Client: The bacterial tryptophan synthase alpha chain has an aspartate near the end of a helix, with an arginine just beyond it in a loop. I am looking at a nanobody for this protein.

The target is: MSESVGSKAISDAIRGSSGPAICAYVPAGYPTLESFSDVLTAVARSATVVEIGVPFTDPMAAGLTIQRASHVALGHGVTLEWIFELLADQQQGLGAPHLLMGYYNPFLAFGLGRLASAMIDTRTSGLIVPDLPLEEDAPVSEVLESAGLALVKLVTPTTSPDRLARIAATSRGFVYAVTRTAVTGGEAELGVEEFAYLDRVRSAASLPVMAGFGVRSRYQVEALSAHVDGVIVGSALIDAIDRGEDPGAFLDGLRVVEVQT

The starting nanobody is: QVQLVESGGGLVQAGGSLRLSCAASGSIISDYITGWYRQAPGKQRELVAAIRLFRGIKYADSVKGRFTLSRDNAKNTVYLQMNSLKPEDTAVYYCNVKSYRNYWGQGTQVTVSS

The two are predicted to dock like this:
């Protein structure tokens, strides 16, 4: 066994990080089919965990940057099969554990048993399925759990205490804490209410907690690090790619370096 | 429910050949990792060969160059061609389909006499 896979690989990578963990989101096939493998490789070298977005047509809760990038990738003809073929070409793996993020219907259409077999074959450790509510997730969670793979579950600031406890107990890999970061004026405002929310999630969870959406700067990573185990970076990374920056160097710039004592 | 039926086992002299077959029903085997494991008396079950979805065929080191795994999608059947058989190949051979669960056949005995 040349590398760890599954829900344990995700949680071990996050817990083993010397500073706040960085989960990097990249849409599959963005910016082009030809360049994506290089982007993915650069991201995987610098990220703690890699989240690969399955392109979608529906303008869901994702921000405009991610929606636009997903639309571009979809126009290139990216499919789950294409994603798995690309991942299989990584004979040594990516070096960091990875998950797929996508909506339920494409995964269901692929076939859940087939999906589990493909994930095992490509060392894909888990899924994030934002449109799959807790009450309806048993078909997916049972399949992934049986295979030792993660279904990463999401909480929001409006999640009730009872629901938070159920999500925290049944998530695998980590708990995805969605933040309501204001983007107007170009700054995320993480005030007392957001930190209190994150503290509640962390108190309820034995798994690592990762704060998502809106993180753009090392300062925000530092501010969040007292409340969560890591951050999920999407739009800011896509913007860096669009500017022609090295995606690995961008992620390295977000890293809060622990100083040896 | 996936059902797997093995055939082709038997007694053969060292240096001989056998061909194992595994016919599947209840699912399309080309959608899954499929292959063969074996278990000798007193030993743990070990992988012999598997067809993976995207990463080609994996063989155990002990059988490379002697065994060939293949699949006939139209017949929903996997085959294990075993050449240059050795007494150490004596085992019960199990067909396997790997999804979120492992599906196993009942096993077929291969005995290689010296």
């Amino acid at each position: 066994m040349s590398e760890s896979v599954g829900s344990k690989a995700i949680s071990d990578a996050i817990r083993g990080s010397s500073g706040p963990a960085i989960c990097a989101y990249v849409p599959a096939g963005y910016p082009t089919l030809e360049s994506f493998s290089d982007v993915l490789t650069a991201v995987a070298r610098s990220a703690t965990v890699v989240e690969i977005g399955v392109p979608f047509t529906d303008p869901m809760a994702a921000g405009l940057t991610i929606q636009r990038a997903s639309h571009v990738a979809l126009g290139h003809g990216v499919t789950l099969e294409w994603i798995f073929e690309l991942l299989a070409d990584q004979q040594q793996g990516l070096g960091a554990p990875h998950l797929l993020m996508g909506y339920y219907n494409p995964f269901l259409a692929f076939g859940l048993g087939r999906l589990a077999s493909a994930m095992i074959d490509t060392r894909t450790s888990g899924l994030i399925v934002p449109d799959l509510p807790l009450e309806e997730d048993a078909p997916v969670s049972e399949v992934l759990e049986s295979a030792g793979l993660a279904l990463v579950k999401l909480v929001t600031p409006t999640t009730s205490p009872d629901r938070l406890a159920r999500i925290a107990a049944t998530s695998r890999g980590f708990v995805y804490a969605v933040t309501r970061t204001a983007v107007t004026g170009g700054e995320a405002e993480l005030g007392v209410e957001e930190f209190a929310y994150l503290d509640r999630v962390r108190s309820a969870a034995s798994l690592p907690v990762m704060a998502g959406f809106g993180v753009r700067s090392r300062y925000q990573v530092e501010a969040l690090s007292a409340h969560v185990d890591g951050v999920i970076v999407g739009s800011a990374l896509i913007d860096a790619i669009d500017r022609g920056e090295d995606p690995g160097a961008f992620l390295d710039g977000l890293r809060v370096v622990e100083v040896q004592t | 429910q996936v059902q797997l039926v093995e055939s082709g086992g038997g007694l053969v002299q060292a240096g001989g050949s056998l061909r194992l077959s595994c016919a599947a029903s209840g699912s399309i085997i080309s959608d899954y990792i499929t292959g063969w494991y074996r278990q000798a008396p007193g030993k743990q079950r070990e992988l012999v060969a598997a067809i993976r979805l995207f990463r080609g065929i994996k063989y155990a080191d002990s059988v490379k160059g002697r065994f060939t795994l293949s699949r006939d999608n139209a017949k929903n059947t996997v085959y294990l061609q075993m050449n240059s058989l050795k007494p150490e190949d004596t085992a019960v051979y199990y067909c396997n389909v790997k999804s979120y669960r492992n599906y196993w056949g009942q096993g077929t005995q291969v005995t290689v006499s010296s």

Consultant: All the structures and binding outcomes here come from computation, with no experimental measurement behind them. Numbering runs sequentially along each chain, without an antibody scheme. The starting design has no reliable modelled position on the target. Each trial is compared with the template, meaning the best design so far.

Client: Does L53F, in the binder's CDR2, weaken binding?

Consultant: Yes, it is predicted to. Neither the leucine nor the bulkier phenylalanine version docks convincingly, so there are no contacts to explain the difference. Leu53 stays.

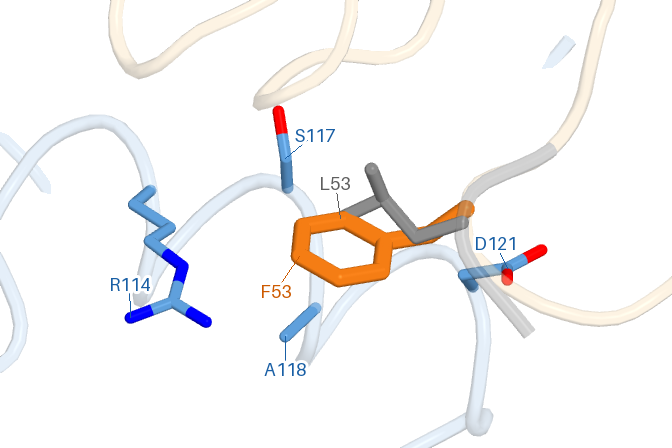
L53F is shown near the target's Arg114, Ser117, Ala118 and Asp121, with the old side chain gray, the new one orange and target residues blue. Dashes in these pictures mark polar contacts in a single prediction; the text counts only contacts that most of the models share.

Client: Does F54Y, next door, weaken or strengthen the association?

Consultant: It strengthens it in the prediction, and becomes the template. With Phe54 the placement is uncertain, but now a defined interface appears. The binder's Tyr54 lies against the target's Glu81, Phe84, Glu85, Ala88 and Ala118, and hydrogen-bonds to Glu81, while its backbone bonds to the target's Asp121. Tyrosine adds only a hydroxyl, which probably helps fix the ring in a patch that mixes nonpolar and acidic groups.

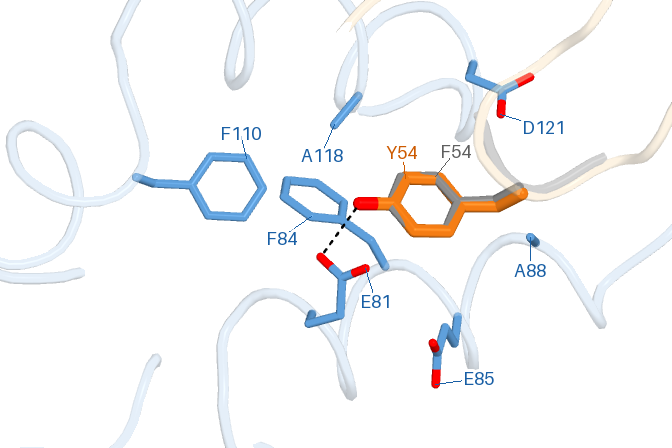
F54Y is shown with the target's Glu81, Phe84, Glu85, Ala88, Phe110, Ala118 and Asp121.

Client: For L53H, what is the direction of any change?

Consultant: Steeply downward: predicted binding deteriorates, and the template stands. The binder's Leu53 rests on the target's Ser117 and Ala118, with a backbone hydrogen bond to Asp121. With histidine the docking becomes unreliable. Since phenylalanine also fares worse, this spot may suit an aliphatic side chain better than a flat ring.

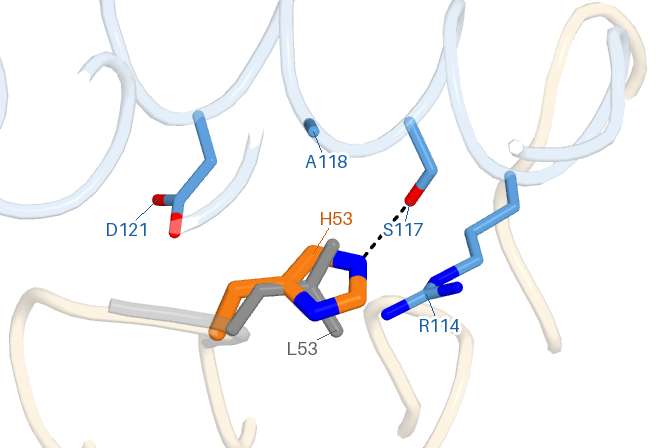
L53H is shown beside the target's Arg114, Ser117, Ala118 and Asp121.

Client: Hypothetically, would Y54Q make the binder worse or better?

Consultant: Much worse, by prediction, so Tyr54 remains. Glutamine can hydrogen-bond, but it lacks the broad face that tyrosine lays against the target's Phe84 and its neighbours. That may be why no dependable placement survives.

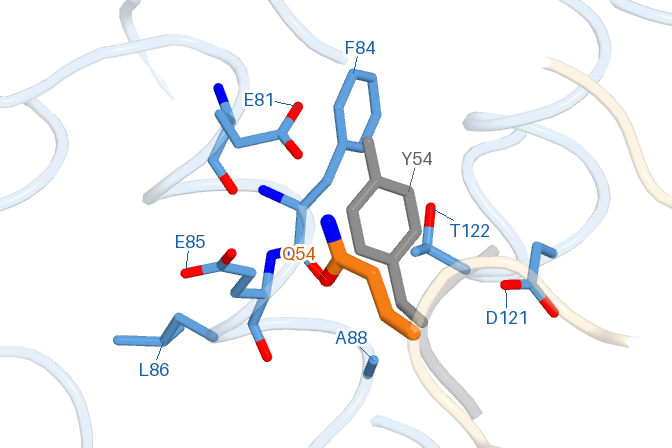
Y54Q is overlaid on the earlier design's pose, near the target's Glu81, Phe84, Glu85 and Asp121.

Client: Does L53V/Y54R strengthen binding?

Consultant: No, predicted binding gets far weaker, and neither substitution is kept. The complex is no longer modelled with confidence. Valine has less reach toward the target's Ser117 and Ala118, and arginine gives up the ring, although its charge might seem suited to Glu81 and Glu85. This trial cannot divide the blame between them.

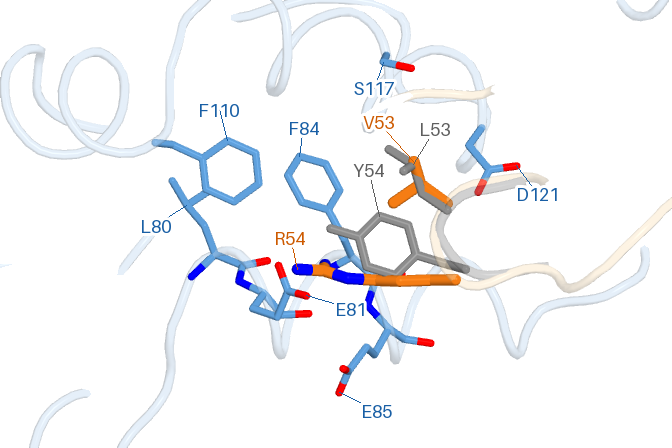
L53V/Y54R is overlaid on the earlier design's pose, among the target's Glu81, Phe84, Glu85, Ser117 and Asp121.

Client: In which direction does D31N/Y54L push binding?

Consultant: Sharply downward in the model, so the template is unchanged. The binder's Asp31, in CDR1, lies against the target's Arg114, and asparagine removes its complementary charge. Leucine at 54 is nonpolar but has neither ring nor hydroxyl. The variant has no trustworthy placement, and either substitution could be responsible.

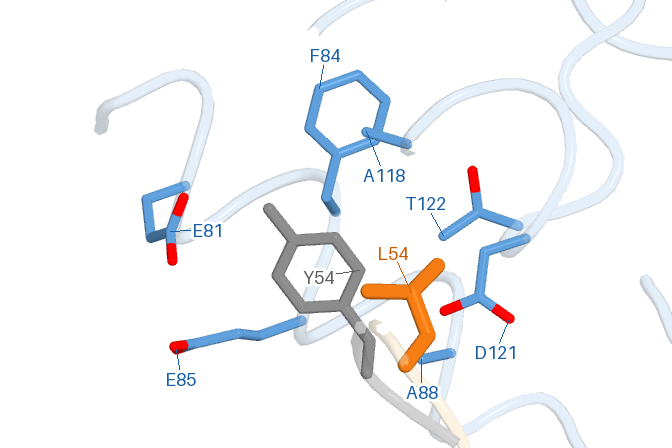
Y54L, from D31N/Y54L, is overlaid on the earlier design's pose by the target's Glu81, Phe84, Glu85 and Ala88.

Client: Does N102D, in CDR3, weaken binding?

Consultant: No, it is predicted to strengthen it, and Asp102 joins the template. The substitution adds a negative charge, but neither residue makes a lasting contact with the target, so the contacts leave this gain unexplained.

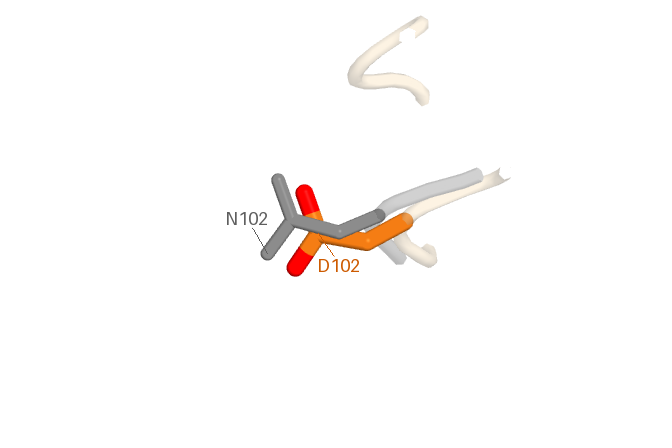
N102D is shown with no target residue close enough to be drawn.

Client: Does R52G, in CDR2, weaken or strengthen the association?

Consultant: It strengthens the modelled association and is carried forward. The binder's Arg52 presses against the target's Asp121, whereas glycine only grazes it, and the binder's Tyr54 also loses its contact with Ala88. So the design improves despite giving up contacts. Removing the side chain may give the loop room or flexibility to settle around Asp121.

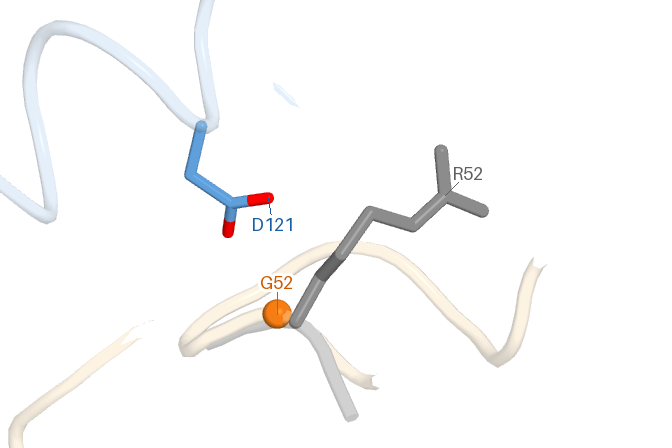
R52G is shown next to the target's Asp121.

Client: For G52H, which way does binding move, if at all?

Consultant: Far downward, as computed, and Gly52 stays. Glycine's light touch on the target's Asp121 gives way to a complex with no settled arrangement. Restoring a side chain may crowd or stiffen the loop there.

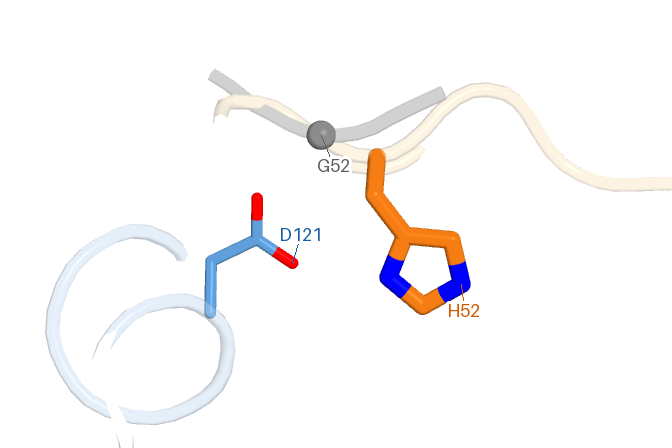
G52H is shown next to the target's Asp121.

Client: Would R55M, also in CDR2, make the binder worse or better?

Consultant: Much worse in the prediction, so Arg55 is retained. The binder's Arg55 lies against the target's Ala88 and Asp121, and its backbone hydrogen-bonds to Asp121. It also sits close to the target's Arg123, a like charge. Methionine would remove that repulsion, yet reliable docking is lost. I infer that a positive side chain near Asp121 is worth more than the repulsion costs.

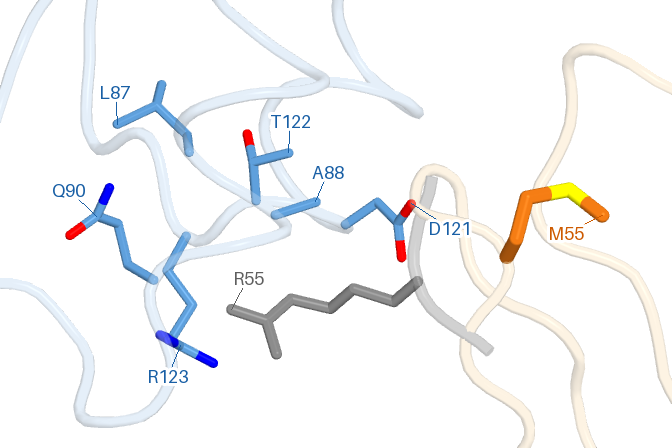
R55M is overlaid on the earlier design's pose, near the target's Ala88, Asp121, Thr122 and Arg123.

Client: On the current template, does Y54Q strengthen binding?

Consultant: No, predicted binding again gets far weaker, and Tyr54 stays. Here the tyrosine contacts the target's Glu81, Phe84, Glu85, Ala118 and Thr122, with its hydrogen bonds to Glu81 and Asp121 intact. Glutamine once more leaves the placement uncertain, so the gains at binder positions 52 and 102 do not appear to make the ring dispensable.

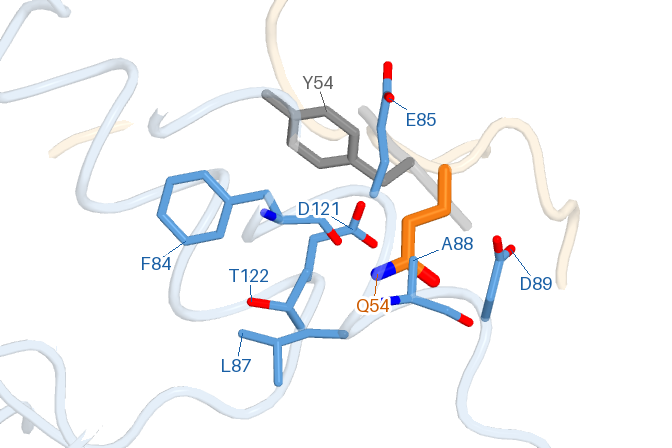
Y54Q is overlaid on the earlier design's pose, near the target's Phe84, Glu85, Ala88, Asp121 and Thr122.

Client: In which direction does I28N/Y32F, in CDR1, push binding?

Consultant: Upward in the model, and both enter the template. Binder position 28 has no persistent target contact before or after. The binder's Tyr32 touches only the target's Gly113, while Phe32 also reaches Arg114 and Ser117. In CDR3, the binder's Tyr100 gains a hydrogen bond between its backbone and that of the target's Ala147. Dropping the hydroxyl may let the ring sit closer to the helix, but neither substitution can take the credit alone.

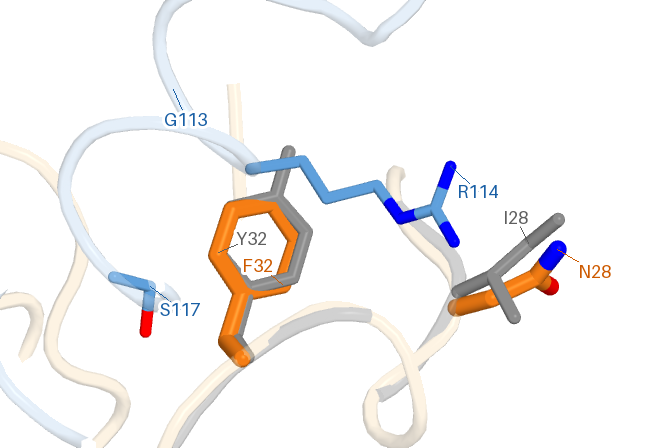
I28N/Y32F is shown with the target's Gly113, Arg114 and Ser117.

Client: Does G52F weaken binding?

Consultant: Yes, it is predicted to, so Gly52 remains. Phenylalanine sits against the target's Asp121, which glycine scarcely meets, and the interface shifts. The binder's Tyr54 gains contact with Ala88 and Asp121 but loses Thr122. Its Arg55 trades the backbone hydrogen bond to Asp121 for a salt bridge, and its Asp31 loses a salt bridge to the target's Arg114. Arginine, histidine and phenylalanine all trail glycine, suggesting that a bulky side chain here disturbs the fit. Size cannot be everything, since the smaller histidine suffers more.

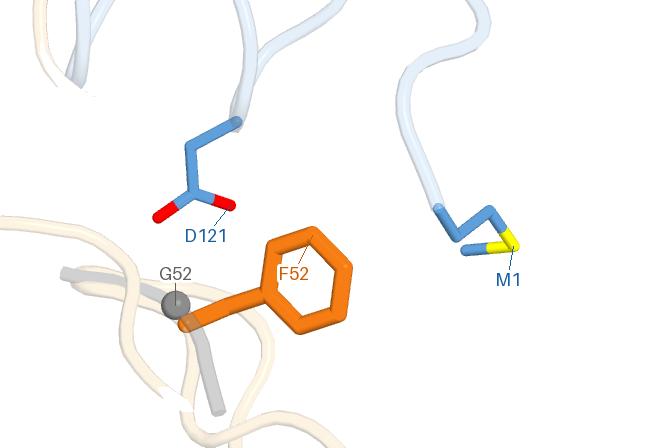
G52F is shown with the target's Met1 and Asp121.

Client: Does I33T, in CDR1, weaken or strengthen the association?

Consultant: It greatly weakens the predicted association, and Ile33 stays. The binder's Ile33 nestles against the target's Ile120 and Asp121. Threonine keeps the backbone hydrogen bond to the target's Ser117 but loses both of those contacts. The binder's Phe32 also loses Arg114, and its Ser99 no longer bonds to the backbone of the target's Gly113. The shorter, polar side chain probably leaves a gap that loosens the neighbouring loops.

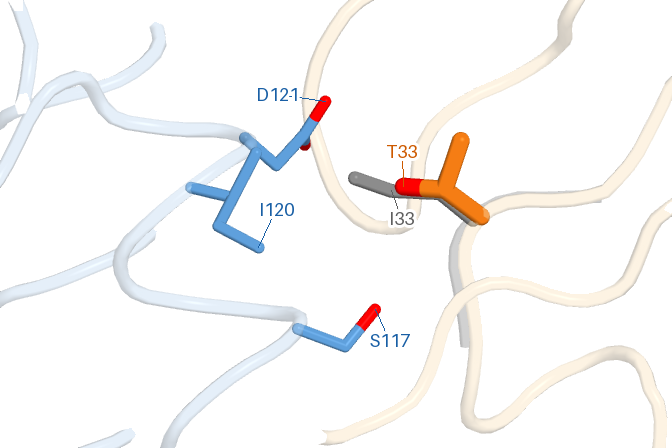
I33T is shown with the target's Ser117, Ile120 and Asp121.

Client: Which design comes out best overall?

Consultant: The one carrying I28N/Y32F/R52G/F54Y/N102D. It is predicted to bind far better than the start, and its interface is modelled with confidence.

Its sequence is: QVQLVESGGGLVQAGGSLRLSCAASGSNISDFITGWYRQAPGKQRELVAAIGLYRGIKYADSVKGRFTLSRDNAKNTVYLQMNSLKPEDTAVYYCNVKSYRDYWGQGTQVTVSS

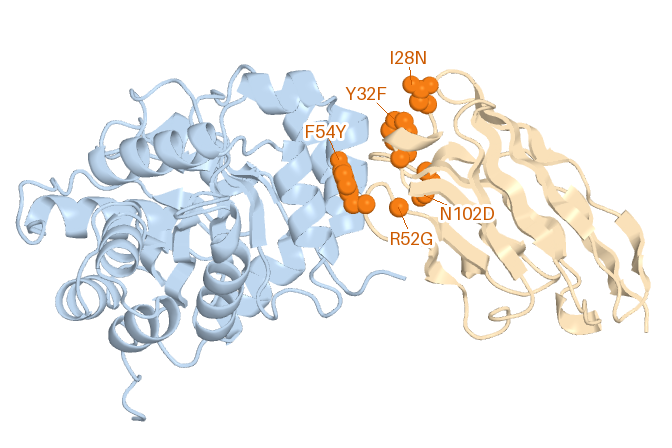
The whole final complex has the target in pale blue, the binder in pale orange and the side chains that differ from the start as orange spheres.

Client: So what does this target want from a binder?

Consultant: The predictions favor a CDR2 that hydrogen-bonds to the target's Asp121 through the backbone of binder positions 53 to 55. They favor glycine at 52, leucine at 53 against the target's Ser117 and Ala118, tyrosine at 54 for both Phe84 and Glu81, and a positive arginine at 55.

In CDR1 they favor a nonpolar isoleucine at 33 against the target's Ile120. The best design also has an acidic Asp31 paired with the target's Arg114, and a phenylalanine ring at 32 along the helix, though neither is tested alone. In CDR3, the binder's Lys98, Ser99 and Tyr100 extend the interface to the target's Ile120, Gly113 and the stretch from Val143 to Ala147, but their side chain preferences are untested.

The predictions argue against bulk at binder position 52, rings at 53, losing either the ring or the hydroxyl at 54, removing the charge at 55, and a small polar residue at 33.